The target is a SnoaL-like domain-containing protein from Favolaschia claudopus.

Target sequence: MTIKATLESKQLQNAHAFLALMSVPDFDGVAELLAPNFMLEFFPESLSPPGGKHALNGKETVKFFKRATDDVFEYIVYLPPLYTFQGPDAVVIHVKSEGMTKSQRKYENEYMYTFQFSGEKIVKLGQFVDSKYYAEFFGAGGVAAAGACDSDA

Starting nanobody, numbered sequentially along the chain: QVQLVESGGGSVQAGGSLRLSCAASGTIDDIAEFGWFRQAPGKEREGVAALNTYFDVGYYADSVKGRFTVSLDNAKNTVYLQMNSLKPEDTALYYCAASKIPRSFGRGPKSYAYWGQGTQVTVSA

Folding the sequences together gives this model.
């Protein structure tokens, strides 16, 4: 196995590890997969309210997903990928999730995850969701609003 | 129906290594998770490691993290537990388990429907 072929295998393993560890969840394990300059971007942009944050660094990403499991989801698990594509320093995974909210609503969404790598570490991640499903499920503000509950209305 | 047969147990000095095997057969194509559990005399059965088959990713109890590695050989339908830097506290009867439901490890042994008979691991001081 060449050095290049070994790196591509490790990059695919780390994309898989991200999804598996998010499903546990193991947020310390997730953090170890991320490069120091990691950025997550949420898509489609039309789901982000004006002035809303749609890009997160590594620490913000871990906090965001931890709050989702603390406040919103009883559990959420990623299912076997529908499609996987790998190129130089990149992996794209088409995947579905299944879960349950703490309010006992079934959650079944669909994603395109685009992973970009620096060496073996994930340096950029795009999360594209089924926008119709996501918006109907959470409404404006997404999962963060569902957990935070804005009572000042 | 799923059959699980463990092997590879035995006695070893502290600091040594053992590799456990779990041969799986039957209706195994839809197994979501394999688990390794252990039970010492007078103790409850506890989770040691699990393998997510959706992504081929292992995860571990804190007490074994960094020392134990779980893996799957799809060609042989065999799950392995590589145990390194063994300690006397690792002495236990080790069980292989399987579940057709993901996240079973975090829900404890009751979430696993299929079990092997166990293999004894003894670590001498």
């Amino acid at each position: 196995m060449t050095i290049k072929a070994t790196l591509e295998s490790k990059q695919l393993q780390n994309a898989h590890a991200f999804l598996a560890l998010m499903s546990v969840p193991d947020f310390d394990g997730v953090a170890e997969l991320l490069a120091p300059n990691f950025m997550l971007e949420f898509f489609p942009e039309s789901l982000s309210p004006p002035g809303g944050k749609h890009a997160l660094n590594g620490k913000e990403t871990v906090k965001f997903f931890k709050r989702a499991t603390d406040d919103v989801f009883e559990y959420i698990v990623y299912l076997p990928p529908l499609y996987t594509f790998q190129g130089p320093d990149a992996v794209v995974i088409h995947v579905k999730s299944e879960g349950m909210t703490k309010s006992q609503r079934k959650y079944e969404n669909e994603y395109m995850y685009t992973f970009q790598f620096s060496g073996e570490k994930i340096v950029k991640l795009g999360q594209f969701v089924d926008s119709k499903y996501y918006a109907e499920f959470f409404g404006a503000g997404g999962v963060a609003a569902a957990g935070a509950c804005d009572s000042d209305a | 129906q799923v059959q699980l047969v463990e092997s590879g147990g035995g006695s070893v000095q502290a600091g040594g290594s053992l590799r456990l095997s779990c041969a799986a057969s039957g209706t195994i194509d839809d197994i979501a998770e394999f688990g390794w559990f252990r039970q010492a005399p007078g103790k409850e059965r506890e989770g040691v490691a699990a393998l997510n088959t959706y992504f081929d990713v292992g995860y571990y109890a804190d007490s074994v993290k960094g020392r134990f590695t779980v893996s799957l050989d799809n060609a042989k339908n065999t799950v392995y537990l590589q145990m390194n830097s063994l300690k006397p506290e690792d002495t236990a009867l080790y069980y292989c388990a399987a579940s057709k439901i993901p996240r079973s490890f975090g829900r404890g042994p009751k979430s696993y429907a299929y079990w092997g008979q166990g293999t004894q691991v003894t670590v001498s001081a």

Everything said here about structures and binding comes from computed predictions, with nothing measured.

The first candidate carries F55->I + Y59->Q, both in CDR2, and predicted binding is much weaker. The starting F55 rests against the target's H16, L19, A20, Y78 and P81, while Y59 touches its V24. Replacing both rings probably leaves this largely nonpolar surface poorly covered, and no reliable pose emerges.

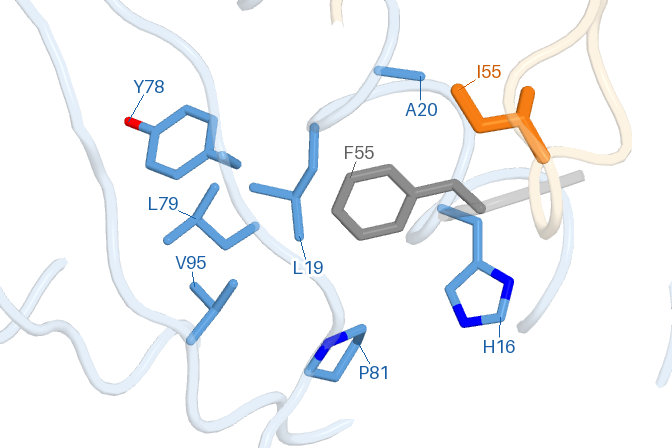
F55->I near target H16, L19 and Y78, overlaid on the parent's pose, with the old side chain gray, the new one orange and target residues blue. In every panel, a dashed line is a polar contact in that particular model; the description keeps to bonds found in a majority of the models.

With P102->W + R103->D in CDR3, predicted affinity falls sharply. P102 lies against target V77. R103 lines up along target Y75 and V77 and hydrogen-bonds to the backbone of S23 and V24. Aspartate is short and cannot donate those bonds, and tryptophan adds considerable bulk. Either could explain why the pose becomes uncertain.

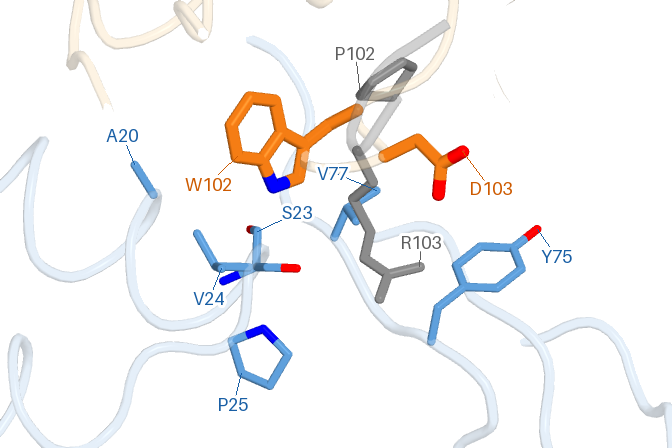
P102->W + R103->D beside target S23, V24, Y75 and V77.

V57->I + R103->N is expected to hurt badly. In CDR2, V57 sits against H16, A17 and A20 on a target helix, where an extra carbon might crowd it. Asparagine can donate hydrogen bonds but lacks arginine's reach. The nanobody cannot be placed with confidence.

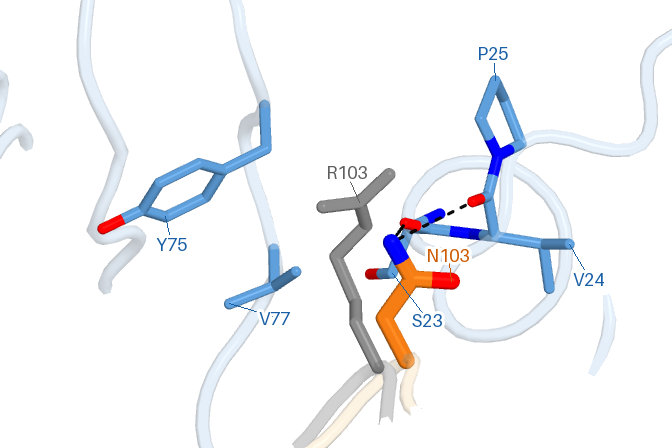
R103->N near target S23, V24 and Y75.

Under Y54->D + F55->Q, the modelled interface deteriorates severely. The parent's Y54, also in CDR2, covers L79 and P80 on a target loop. Polar side chains at both 54 and 55 are probably poor partners for such greasy residues, and no dependable pose remains.

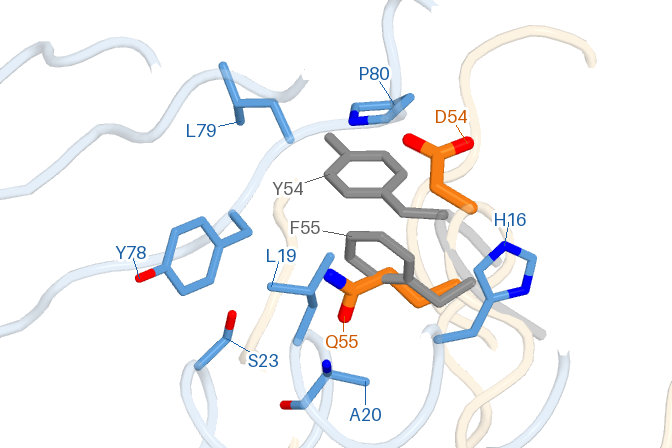
Y54->D + F55->Q overlaid on the parent's pose, by target H16, L19, L79 and P80.

Y54->L + R103->G is inferior by the score. Leucine keeps position 54 hydrophobic but gives up the flat ring, while glycine removes the side chain that reached target Y75. The pose is again uncertain, and the blame cannot be divided.

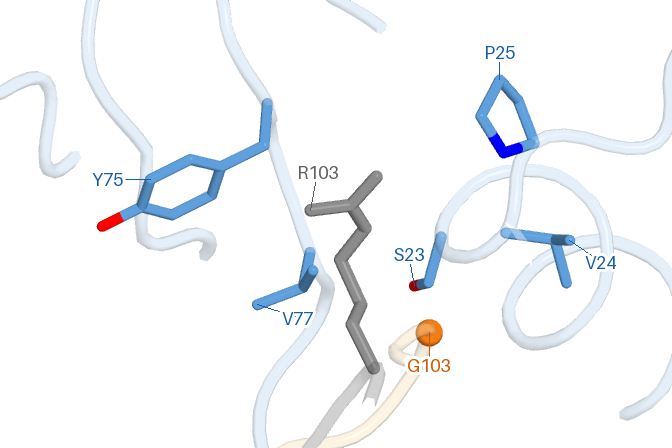
R103->G near target V24, Y75 and V77.

Predicted binding is far weaker for F55->H + Y59->P. Histidine offers a smaller, more polar ring to the patch around target L19. Proline gives up the tyrosine that met target V24 and may distort the nanobody's backbone. No convincing placement is found.

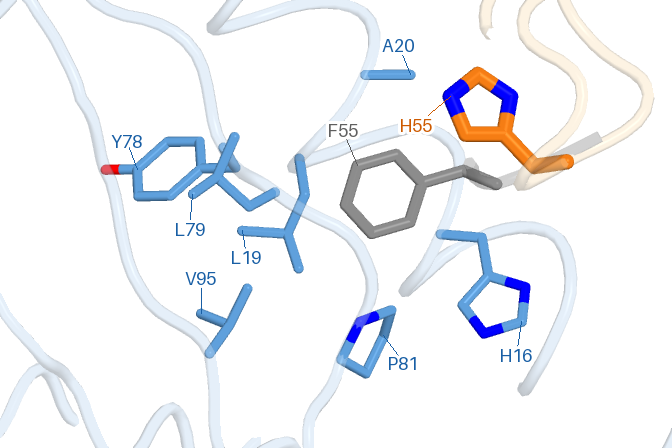
F55->H overlaid on the parent's pose, among target H16, L19 and P81.

With I101->V + P109->G, predicted affinity rises. Neither CDR3 position touches the target consistently, before or after, and the binder's R103 even loses its contact with target V77. The contacts do not explain the gain, though the loop may settle differently. This candidate becomes the parent sequence.

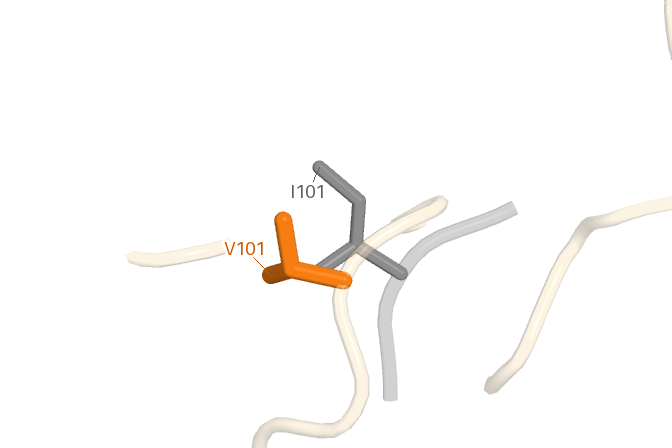
I101->V, with no target residue close enough to draw.

Next comes F55->Y + P102->S, and the modelled interface deteriorates greatly. Tyrosine brings a hydroxyl into the nonpolar patch around target L19, while serine replaces the rigid proline against target V77 with something more flexible and polar. The resulting pose is too uncertain to interpret.

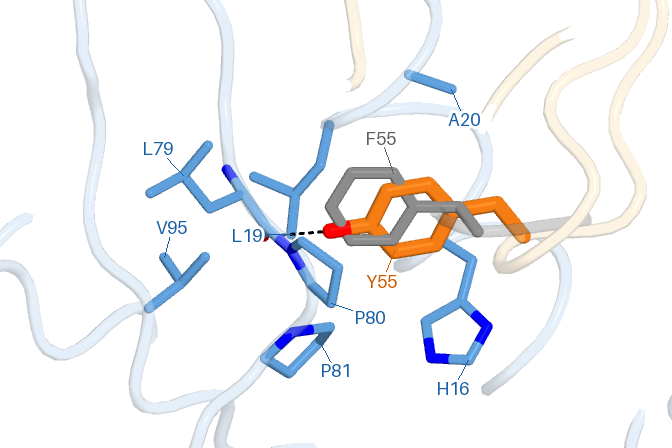
F55->Y near target H16, L19, L79 and P81.

F55->Y + S104->W is expected to hurt. Y55 keeps most of phenylalanine's contacts and hydrogen-bonds to the target's L79 backbone, but loses Y78. In CDR3, S104 touched target V24 and bonded to its backbone, whereas W104 only leans on S23 and V24. The pose shifts, taking the binder's N52 off target A20 and its V57 off H16. The added bulk may displace the nanobody at a cost the new bond cannot repay.

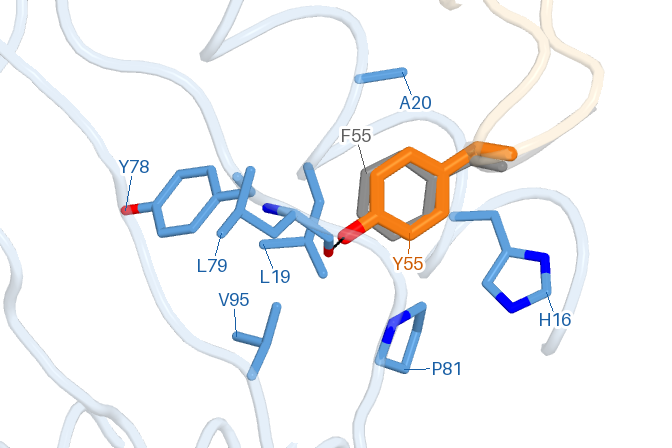
F55->Y beside target L19, Y78 and L79.

For Y54->L + G106->T, predicted affinity falls steeply, and no trustworthy pose appears. G106 in CDR3 has no steady contact with the target, but threonine could restrict the loop's shape. Leucine at 54 has now featured in two losing pairs, which suggests that target L79 and P80 prefer a ring.

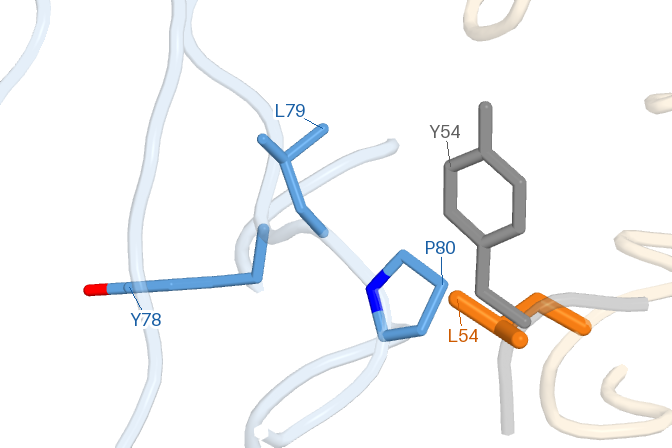
Y54->L near target Y78, L79 and P80.

Y54->F + S104->G makes predicted binding much stronger. F54 keeps the contacts with target L79 and P80 while shedding the hydroxyl. G104 gives up serine's hydrogen bond and only grazes target V24. A fully nonpolar ring may suit the target loop better, or glycine may let CDR3 relax, and neither mutation is tested alone. Both pass into the new parent sequence.

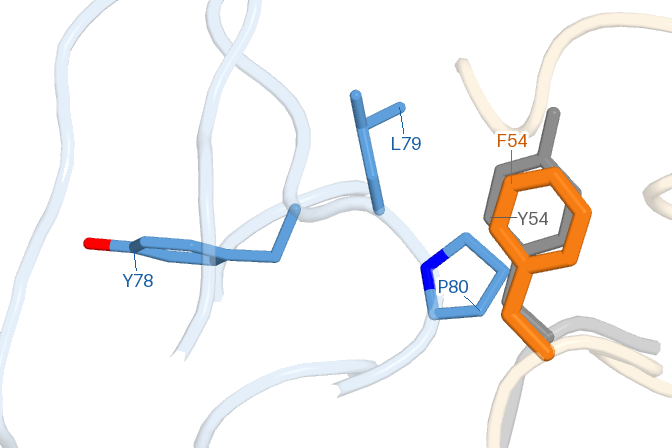
Y54->F beside target Y78, L79 and P80.

V57->S + P102->L is far inferior by the score. Serine puts a small polar group where valine met the target's H16, A17 and A20, and leucine replaces the proline next to its V77. Lost nonpolar packing on the helix is a plausible cause, though there is no reliable pose to confirm it.

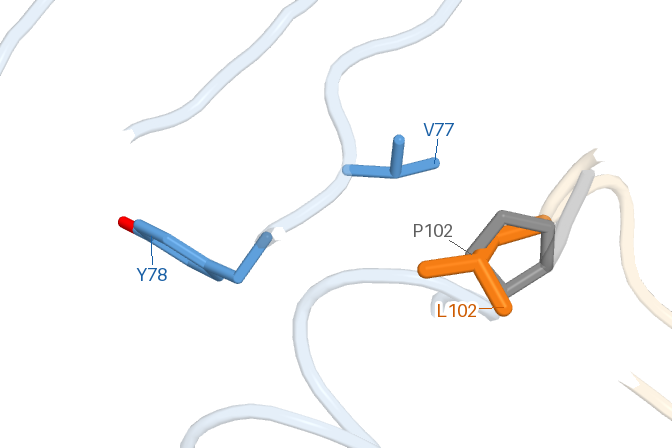
P102->L overlaid on the parent's pose, near target V77 and Y78.

The pair F54->V + F55->M lowers predicted affinity considerably. V54 still touches target P80 but no longer L79, and M55 keeps H16, L19, A20 and P81 but loses Y78. The binder's R103 gains a hydrogen bond to target Y75, which apparently cannot make up for the missing rings.

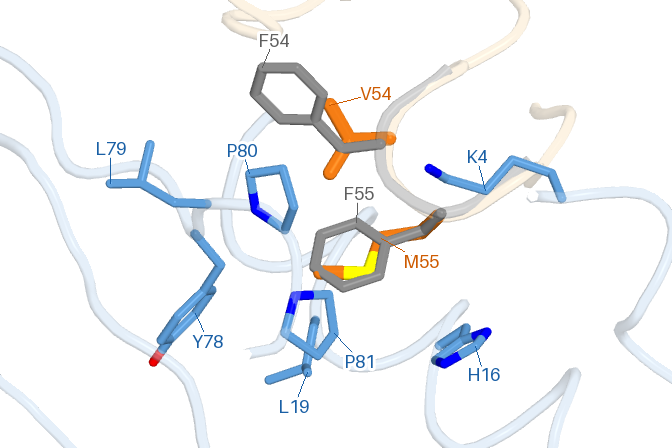
F54->V + F55->M near target L19, Y78, L79 and P80.

With F54->I + F55->M, predicted binding is weaker. Again position 54 loses target L79 and position 55 loses target Y78. Only residue 54 differs from the previous candidate, so the milder setback favors isoleucine over valine here, perhaps because it fills more of the vacated space.

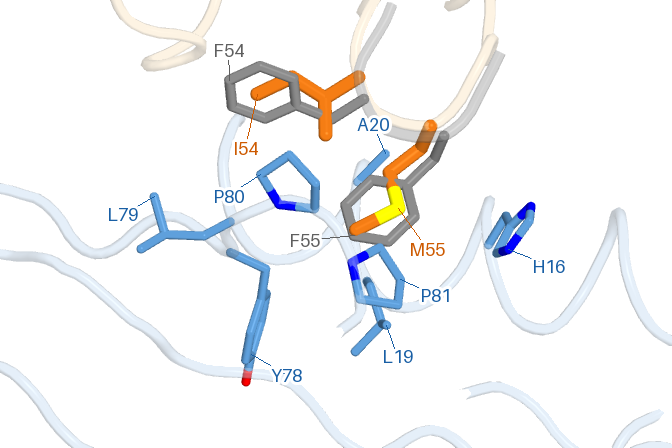
F54->I + F55->M near target L19, Y78, L79 and P80.

F34->Y + P102->L leaves predicted affinity about the same. Position 34 in CDR1 makes no lasting target contact either way, and L102 rests on target V77 as proline did. The binder gains a salt bridge from K65 to target D26 and a hydrogen bond from R103 to Y75, while its Y59 loses target L21. Leucine seems tolerable at 102, which points toward V57->S as the cause of the earlier loss. The parent sequence is kept.

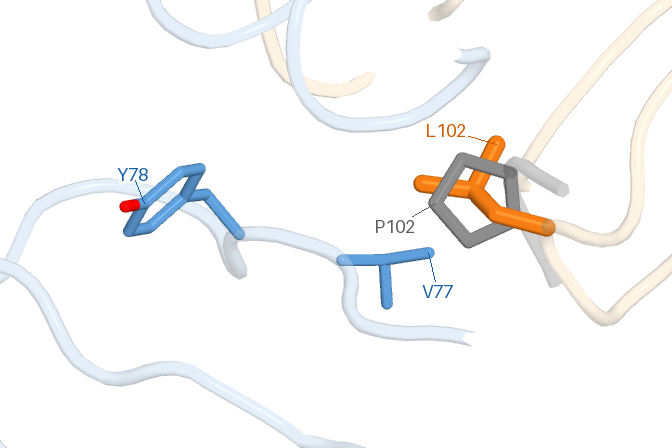
P102->L beside target V77 and Y78.

F54->M + P102->T is expected to hurt a great deal. Methionine swaps the ring over target L79 and P80 for a flexible chain, and threonine brings a hydroxyl toward target V77. Both may loosen nonpolar packing, and the pose cannot be pinned down.

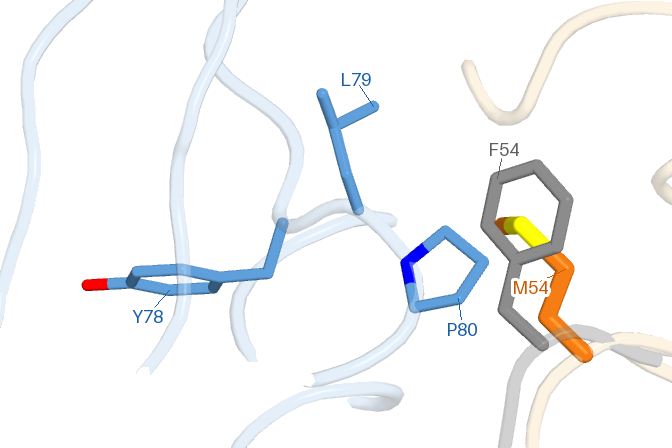
F54->M near target Y78, L79 and P80.

The best design overall carries Y54->F + I101->V + S104->G + P109->G. Its predicted binding is far stronger than the starting nanobody's, and its interface is modelled with confidence.

Final sequence: QVQLVESGGGSVQAGGSLRLSCAASGTIDDIAEFGWFRQAPGKEREGVAALNTFFDVGYYADSVKGRFTVSLDNAKNTVYLQMNSLKPEDTALYYCAASKVPRGFGRGGKSYAYWGQGTQVTVSA

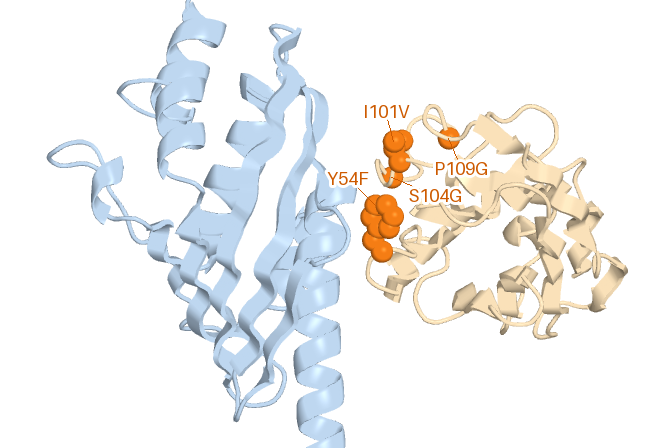
The final complex, with the target pale blue, the binder pale orange and the side chains that differ from the start as orange spheres.

The predictions favor a mostly hydrophobic binding surface centered on CDR2. Phenylalanine suits both binder position 54, over target L79 and P80, and position 55, against H16, L19, A20, Y78 and P81. Along the target helix, the favored design keeps the binder's N52 on A20, a compact nonpolar V57 on H16, A17 and A20, and an aromatic Y59 on L21 and V24.

In CDR3, the models favor a nonpolar proline or leucine at 102 against target V77, and the long arginine at 103 against target Y75. Valine at 101 and glycine at 104 and 109 accompany the gains while making little or no contact.

Since mutations came in pairs, the warnings for single positions are inferences. The predictions argue against losing the ring at 54 or 59, replacing F55, putting small polar residues at 57 or 102, shortening R103, or adding bulk at 104. Extra hydrogen bonds and a salt bridge bring no net predicted gain in the candidates that form them, so preserving the nonpolar fit appears to matter more.